Antibody Fv variants against a DUF2218 domain-containing protein

The target was a DUF2218 domain-containing protein from Gemmatimonadota: MTMVHEVSTSLRSEDVLLRAKRFFGERVPQYAAFPEREGAGWLLLRGQGGEEIVISASTIEAVTAVRASTLLFDAQVARFLSTLPPAADPMTQRAAAPAA

The starting Fv, numbered sequentially along its heavy (H:) and light (L:) chains, was: VH: QVQLVESGGGVVRPGRSLRLSCAASGFTVSSYDMNWVRQAPGKGLEWVAYIFKNSGYQYYRDSVKGRFTISRDDSKNTLYLQMNSLRTEDTAVYYCARDNPLESSPYSPKFILDVWGLGTTVTVSS VL: DIVMTQSPLSLSVTPGEPASISCRSSQSLQLFDDIAFLDWYLQKPGHSPQLLIYLASNLASGVPDRFSGSGSGTEYTLKISRVEAEDVGVYYCMQDDGFPLTFGQGTKLEIK

This is the structural model for those sequences.
């Protein structure tokens, strides 16, 4: 079962995905991951050992909900999400649902 | 004034448990990633555990995985380290440390341990 | 795990003279010219650690400019241009590129 990590941020979705590409591409080789597929509001990154990271970012009323899941890079995903500035008005943000 | 103060250390026999507390003032503990770092007598610094600010995600060094639990209580603005099945090699001063992201570059933000607690001593001896 | 190796492990310096401490990582901490995932901490006797230098070369707030940091790839250096009595303690390098976070063994600085 893969845990989904969530934050809300004031960054636009495209800026979130750009930061993700740089953040994971700048890790040391064993933790690095590079774009494999992408589309509007989502990004699939792949590590050297086949590790998968899926990031989605959806902006509604200047608040971007960011969701990320991974098989083996949970710590790196948590670090990435921690780099994002908080949303200007986070009162409607739901806490991340625990993976069942 | 930003401050971290640990408590709950003591002398215990192997196999017993202790709970360390880290009281924060001057900032909200749930707004930051937090860490525990320890230092055995006469030795260097060793990272122990990490907790993510927005969820229950935690990460541990291998030698404590399954025995130690990092947690926080937002209503008390306090970080915890529950230490079960203690071993003599767990003897150390335990520090809590605030993990602060730097936005020195929009493309590669970094983290520093910018605020450290005073430390609390755990001695595990038979 | 990224292994951090410091040298020397002990250093005795006459006040007013320079000091230099090296830190080597088992893997490169720098993937781009302007970014290195290495910090320096000072633990003064009887105190908790405090940040001195972040991202290899940036001084933390309140740190005197006689401290400097440099390096790239796997090799990093902390320098003190003129050692003062208040500089005594143990200096640690640390990488924060990935978990586990790892520190060097420490370099104890003493005054002759």
């Amino acid at each position: 079962m893969t845990m989904v990590h969530e934050v809300s941020t004031s960054l636009r979705s495209e800026d979130v995905l750009l930061r993700a590409k740089r953040f994971f591409g700048e890790r040391v080789p064993q933790y690095a991951a590079f774009p494999e597929r992408e589309g509007a509001g989502w990004l699939l990154l792949r590590g050297q050992g086949g590790e998968e990271i899926v990031i989605s970012a959806s902006t509604i009323e200047a608040v971007t909900a960011v969701r990320a899941s991974t098989l083996l890079f949970d710590a790196q995903v948590a670090r990435f999400l921690s780099t994002l500035p908080p949303a200007a008005d986070p009162m409607t943000q739901r806490a991340a649902a625990p993976a069942a | 004034q930003v401050q971290l103060v640990e408590s709950g250390g003591g002398v215990v026999r192997p196999g017993r448990s202790l709970r360390l507390s880290c009281a924060a003032s001057g900032f909200t503990v749930s707004s930051y990633d937090m860490n525990w770092v320890r230092q055995a007598p006469g030795k260097g610094l060793e990272w122990v555990a990490y907790i993510f600010k927005n969820s229950g995600y935690q990460y541990y060094r291998d030698s404590v995985k399954g025995r130690f639990t990092i947690s926080r209580d937002d209503s008390k603005n306090t970080l915890y380290l529950q230490m079960n099945s203690l071993r003599t090699e767990d003897t150390a001063v335990y520090y809590c440390a605030r993990d602060n992201p730097l936005e020195s570059s929009p493309y590669s933000p970094k983290f520093i341990l910018d605020v450290w607690g005073l430390g609390t001593t755990v001695t595990v001896s038979s | 795990d990224i292994v951090m190796t410091q040298s020397p492990l002990s250093l005795s310096v006459t006040p007013g003279e320079p000091a230099s401490i090296s830190c080597r990582s088992s893997q490169s901490l720098q993937l781009f010219d302007d970014i290195a995932f290495l910090d320096w901490y000072l633990q003064k006797p009887g105190h908790s650690p405090q940040l001195l230098i972040y991202l290899a070369s940036n001084l933390a707030s309140g740190v005197p400019d006689r401290f400097s940091g440099s390096g790239s790839g796997t090799e990093y250096t902390l320098k003190i241009s003129r050692v003062e009595a208040e500089d005594v303690g143990v200096y640690y390098c640390m990488q924060d590129d990935g978990f586990p976070l790892t520190f060097g063994q420490g370099t104890k600085l003493e005054i002759k």

All structures and binding effects described here, however plausible, were computed rather than measured.

The first candidate carried H:S55N in CDR-H2, where the serine had no stable contact with the target. Computed binding was essentially unchanged, and the starting design remained the parent sequence. The asparagine found no partner either, while H:Tyr57 lost its hydrogen bond to target Ala75 and its packing against Ala78 (target residues carry no prefix).

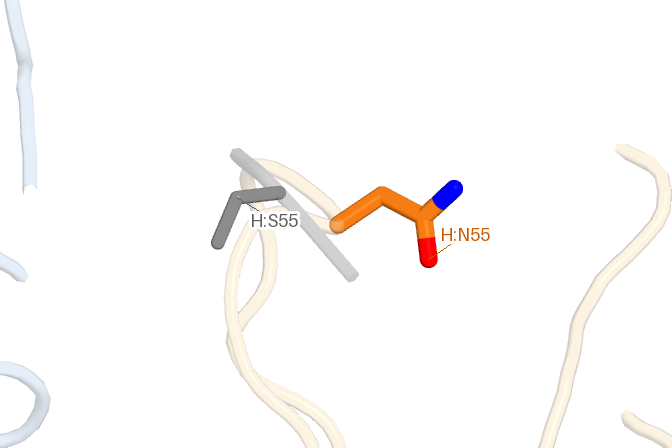
H:S55N, with the old side chain gray and the new one orange; target residues, blue in other close-ups, are too distant to appear. Only one of the repeated predictions is pictured each time, with dashes for its possible hydrogen bonds; some don't hold up in repeat predictions, and the text doesn't count them.

The next candidate combined H:F52Q in CDR-H2 with L:P100L in CDR-L3. H:Phe52 had rested against the helical residues Ala78, Leu81 and Ser82, whereas L:Pro100 had no lasting contact. The pair ranked higher and was carried forward. In a shifted pose, H:Gln52 hydrogen-bonded to Ser82 and the Ala78 backbone, and H:Lys53 bonded to the Ser82 backbone. An amide probably suited these polar groups better than a phenyl ring, although the two mutations were not tested separately.

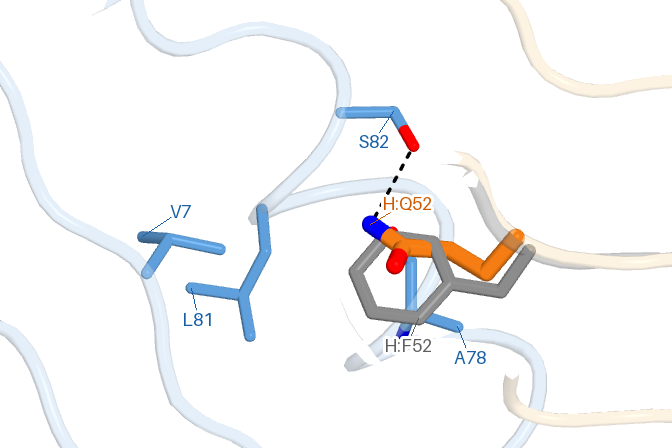
H:F52Q with target Val7, Ala78, Leu81 and Ser82.

H:D33E, H:D99G and H:Y107K were introduced together. H:Asp33 in CDR-H1 and H:Asp99 in CDR-H3 had both formed salt bridges with Arg79, and H:Tyr107 had only grazed Arg22 and Glu26. Computed binding went down sharply, and the complex could not be modelled reliably. Lengthening one acidic side chain and removing the other may have disrupted the pairing with Arg79.

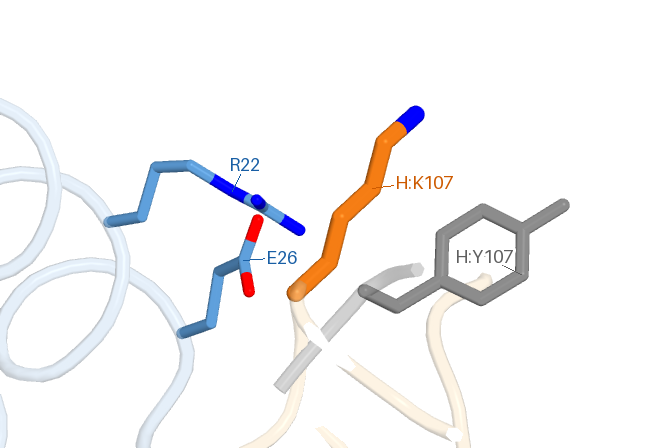
H:Y107K overlaid on the parent pose, with target Arg22 and Glu26.

L:D96I and L:D97L made two CDR-L3 positions hydrophobic. L:Asp96 had paired with Arg79, while L:Asp97 had paired with Arg27 and hydrogen-bonded to the Val28 backbone. This candidate ranked far lower than the parent sequence. No dependable pose emerged, plausibly because aliphatic side chains could not balance the charge of either arginine.

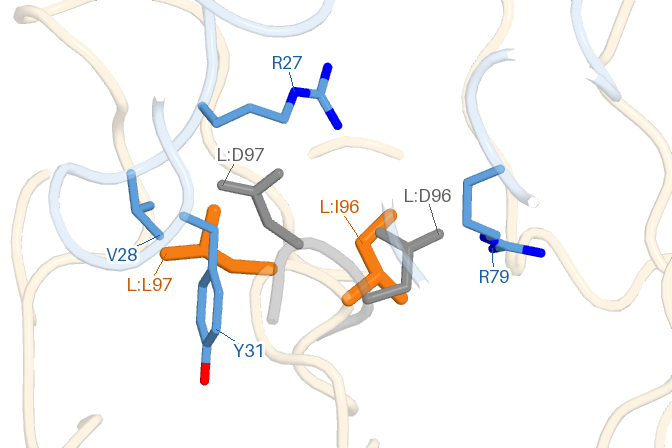
L:D96I and L:D97L overlaid on the parent pose, with target Arg27, Val28, Tyr31 and Arg79.

H:S55N was then combined with H:S108G and H:P109F in CDR-H3. H:Ser55 still lacked a partner, H:Ser108 had hydrogen-bonded to Glu26, and H:Pro109 had touched only Thr83. The result was a better predicted binder and became the parent sequence. The pose shifted, with H:Phe109 packing against Arg19, Arg22, Phe23, Arg27 and Thr83 and bonding to Arg27 through its backbone. The H:Gly108 backbone bonded to Arg19, H:Asn55 reached His5 and the Glu6 backbone, and L:Asp96 replaced L:Asp97 as the salt-bridge partner of Arg27. The large ring probably helped by spanning two helical segments, but its contribution was not isolated.

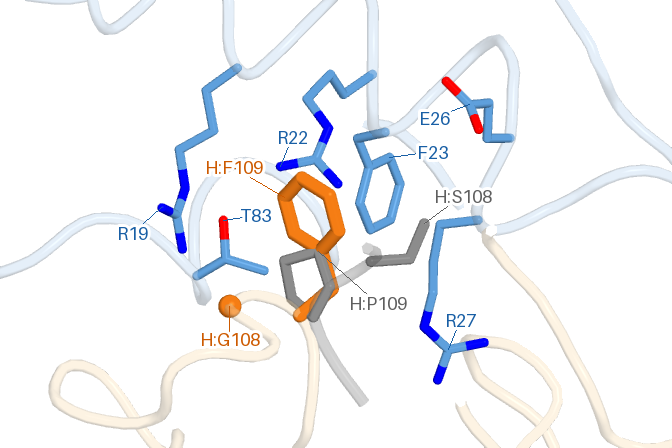
H:P109F and H:S108G with target Arg19, Arg22, Phe23, Glu26, Arg27 and Thr83.

Another candidate carried H:K53H, H:D99Q and L:D96Y. H:Lys53 in CDR-H2 had bonded to the Ser82 backbone, H:Asp99 had paired with Arg79, and L:Asp96 with Arg27. It was expected to be a much weaker binder and could not be placed on the target with confidence. The loss of a counter-charge at both arginines was a likely cause.

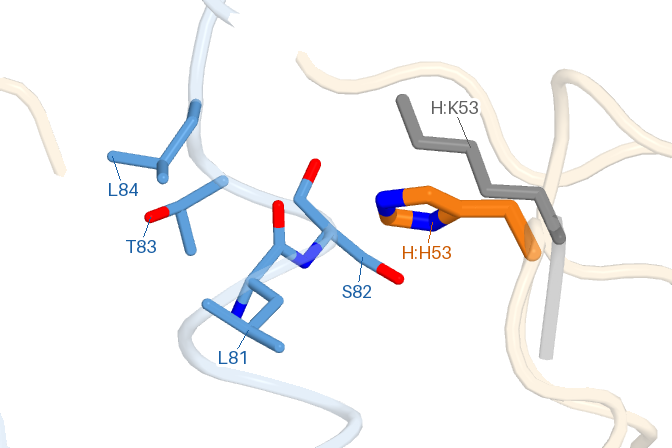
H:K53H overlaid on the parent pose, with target Leu81, Ser82, Thr83 and Leu84.

The single mutation H:F111D replaced a CDR-H3 ring that had lain across Arg79, Ser82 and Thr83. It was predicted to destabilize the complex severely. H:Asp111 formed a salt bridge with Arg79, but the binder moved, H:Asp99 lost its own bridge, and H:Gln52 lost its hydrogen bonds. The added acid apparently competed for an arginine that was already paired, while giving up aromatic packing.

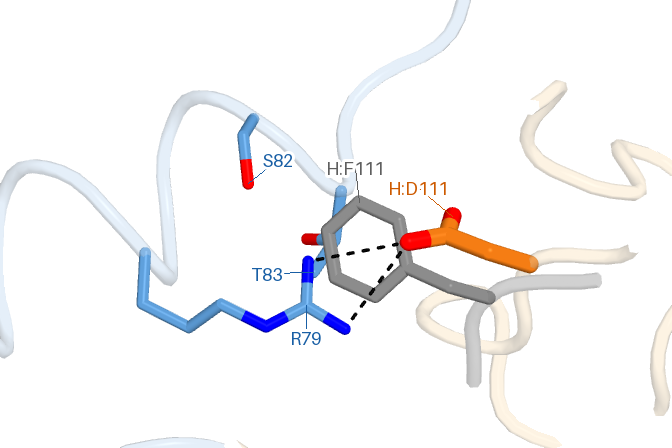
H:F111D with target Arg79, Ser82 and Thr83, the parent overlaid on the new pose.

H:K53L exchanged the lysine that had packed against Ser82 and bonded to its backbone. Computed binding went down. Leucine kept the packing, but its side chain could not donate a hydrogen bond, suggesting that the polar tip of the lysine mattered at this end of the helix.

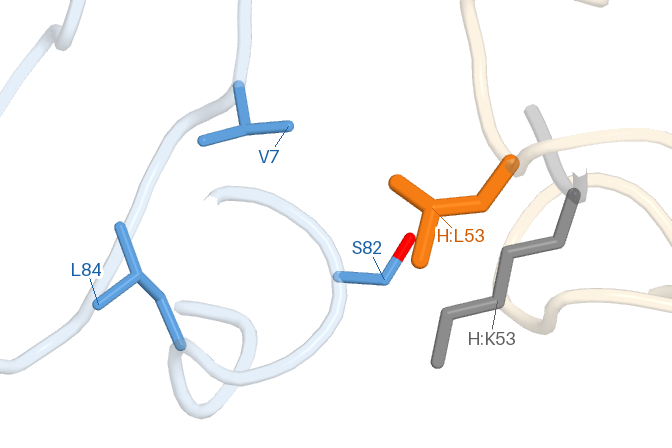
H:K53L with target Val7, Ser82 and Leu84.

H:F109Y was paired with L:G98E in CDR-L3. H:Phe109 had spanned the two helical segments, and the L:Gly98 backbone had bonded to Arg79. This candidate was a poorer predicted binder. In an altered pose, H:Tyr109 retained only Arg19 and Thr83, while L:Glu98 lay against Tyr31 without the bond to Arg79. The hydroxyl may have fitted badly near Phe23, or the larger residue at L:98 may have displaced the binder.

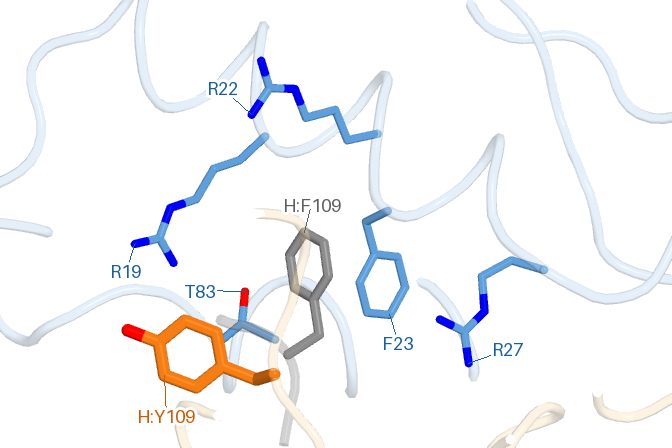
H:F109Y with target Arg19, Arg22, Phe23, Arg27 and Thr83.

H:E103F and L:F99T came next. H:Glu103 in CDR-H3 had no persistent contact, whereas L:Phe99 in CDR-L3 had leaned on Tyr31 and Gln76. The candidate ranked far lower, and its binding mode was unresolved. Threonine may have been too small to replace the ring, although an effect of H:Phe103 on loop shape could not be excluded.

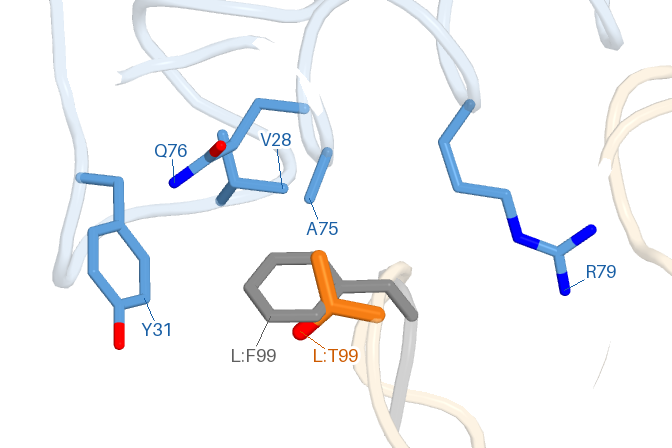
L:F99T overlaid on the parent pose, with target Val28, Tyr31, Ala75, Gln76 and Arg79.

H:Y50H, H:G108Y and L:F37W altered three loops at once. H:Tyr50 in CDR-H2 had packed against Arg79, the H:Gly108 backbone had bonded to Arg19, and L:Phe37 in CDR-L1 had touched Arg27. Computed binding went down steeply, leaving no reliable structure. Added bulk at H:108 and L:37 might have crowded the interface, and histidine might have covered Arg79 less well.

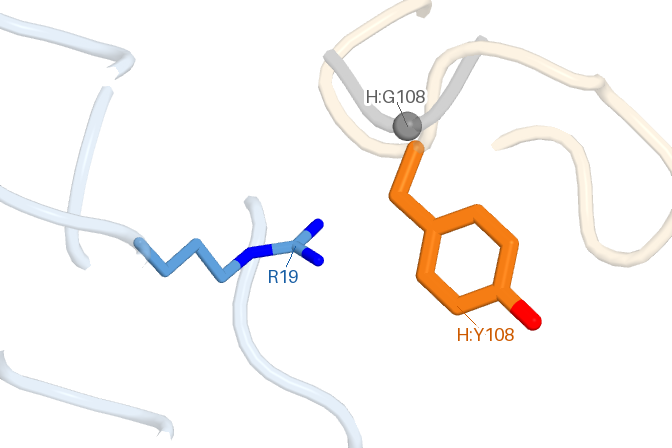
H:G108Y overlaid on the parent pose, with target Arg19.

H:G108S put the starting serine in place of the glycine whose backbone had bonded to Arg19. The mutation was predicted to stabilize the complex and was retained in the parent sequence. The H:Ser108 backbone now bonded to Arg27, and that of H:Tyr107 to Arg22. Because both bonds came from the main chain, serine probably acted by steadying the loop next to H:Phe109.

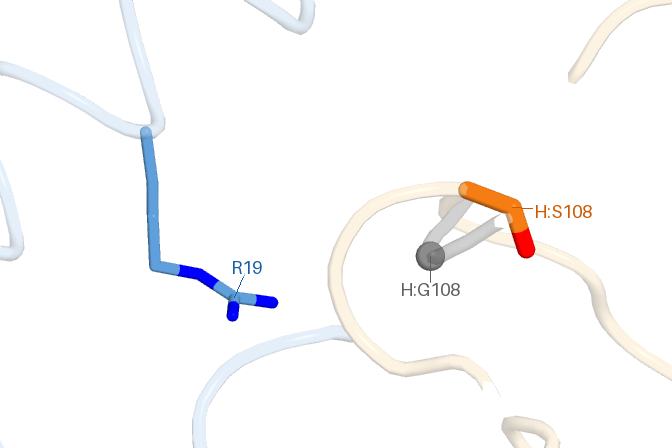
H:G108S with target Arg19.

H:Y50R and L:D96Q changed the tyrosine lying against Arg79 and the aspartate paired with Arg27. This candidate was a far poorer predicted binder, with no well-defined pose. Both mutations made the binder more positive opposite target arginines, so an electrostatic mismatch was plausible.

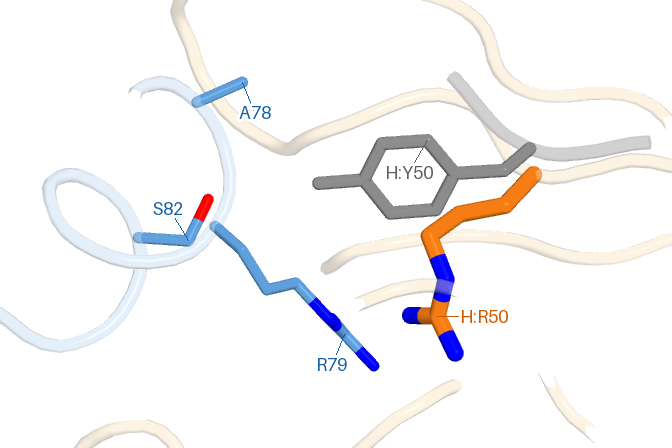
H:Y50R overlaid on the parent pose, with target Ala78, Arg79 and Ser82.

A further candidate combined H:E103D, H:F109P and L:F37N. H:Glu103 had no regular partner, H:Phe109 had covered the patch around Phe23, and L:Phe37 had rested on Arg27. It ranked far below the parent sequence. The binder shifted, H:Pro109 reached only Thr83, L:Asn37 merely brushed Glu26 and Arg27, and H:Asp103 remained unengaged. Removing two rings from around Arg27 was the likeliest explanation.

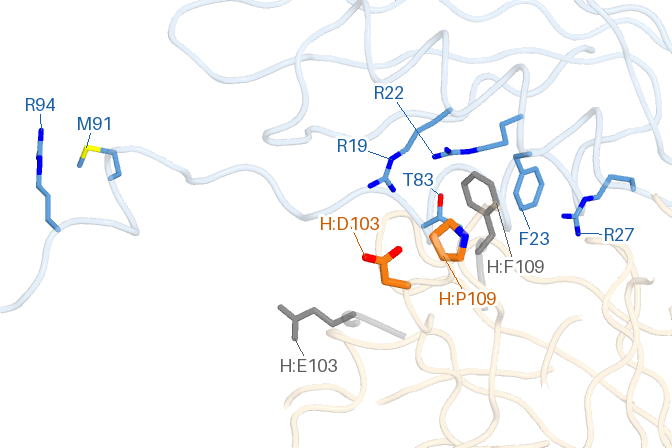
H:F109P and H:E103D with target residues including Arg19, Arg22, Phe23, Arg27 and Thr83.

H:F109Q was tested with L:L31D and L:F32G in CDR-L1. Alongside the broad contact of H:Phe109, L:Leu31 had touched Arg27 and Pro29, and L:Phe32 had covered Arg22, Glu26 and Arg27. The candidate was expected to be a weaker binder. H:Gln109 kept only Phe23, the two new light-chain residues made little or no contact, and L:Asp96 lost its salt bridge. Smaller or more polar residues seemed unable to cover this helix as fully.

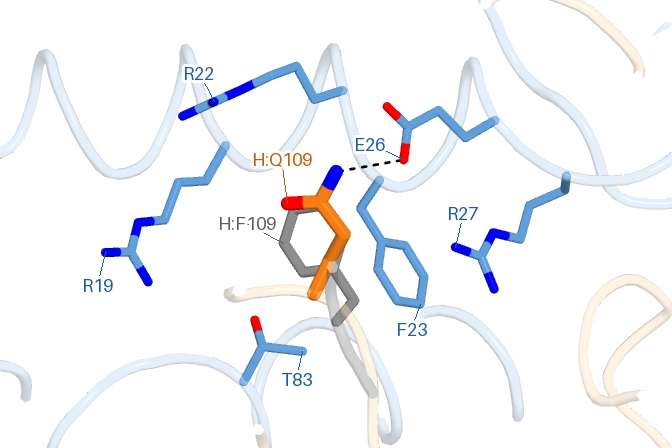
H:F109Q with target Arg19, Arg22, Phe23, Glu26, Arg27 and Thr83.

H:D99E, L:A60L and L:F99S were also applied together. H:Asp99 had paired with Arg79, L:Ala60 in CDR-L2 had no stable contact, and L:Phe99 in this parent had packed against Ala75 and Arg79. Computed binding went down. H:Glu99 kept the salt bridge and L:Ser99 hydrogen-bonded to Tyr31, but the pose moved and H:Asp33 lost its bridge to Arg79. The longer acid or the missing ring may have disturbed the arrangement around that arginine.

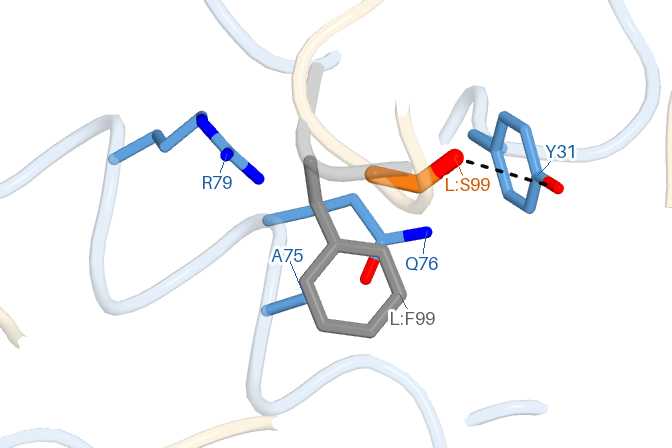
L:F99S with target Tyr31, Ala75, Gln76 and Arg79, the parent overlaid on the new pose.

The best design overall was the candidate that restored H:Ser108. It ranked far higher than the start, had a confidently predicted interface, and carried H:F52Q, H:S55N, H:P109F and L:P100L: VH: QVQLVESGGGVVRPGRSLRLSCAASGFTVSSYDMNWVRQAPGKGLEWVAYIQKNNGYQYYRDSVKGRFTISRDDSKNTLYLQMNSLRTEDTAVYYCARDNPLESSPYSFKFILDVWGLGTTVTVSS VL: DIVMTQSPLSLSVTPGEPASISCRSSQSLQLFDDIAFLDWYLQKPGHSPQLLIYLASNLASGVPDRFSGSGSGTEYTLKISRVEAEDVGVYYCMQDDGFLLTFGQGTKLEIK

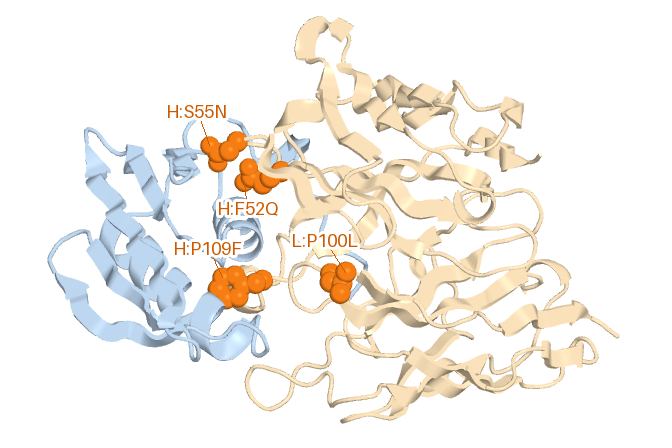
The final complex, with the target pale blue, the binder pale orange and side chains that differ from the start as orange spheres.

Overall, the predictions favored a binder that surrounded two target arginines with both acidic and aromatic side chains. Arg79 was paired with aspartates at H:33 and H:99 and flanked by H:Tyr50, H:Phe111 and L:Phe99. Arg27 was paired with L:Asp96 and covered by H:Phe109, L:Leu31, L:Phe32 and L:Phe37. Phenylalanine was the preferred residue at H:109, although its alternatives all came with other mutations, and beside it serine ranked above glycine at H:108. In CDR-H2 the predictions favored hydrogen-bond donors near Ser82, namely glutamine at H:52 and lysine at H:53. H:Asn55 engaged the target only in combination with the CDR-H3 mutations, and no contact explained a role for L:Leu100.

The predictions disfavored an extra acid at H:111 and leucine at H:53, each tested alone. On the less direct evidence of combined mutations, they also disfavored neutralizing or lengthening the arginine-facing aspartates, placing positive charge beside Arg79, and exchanging the aromatic rings around either arginine for small or polar residues.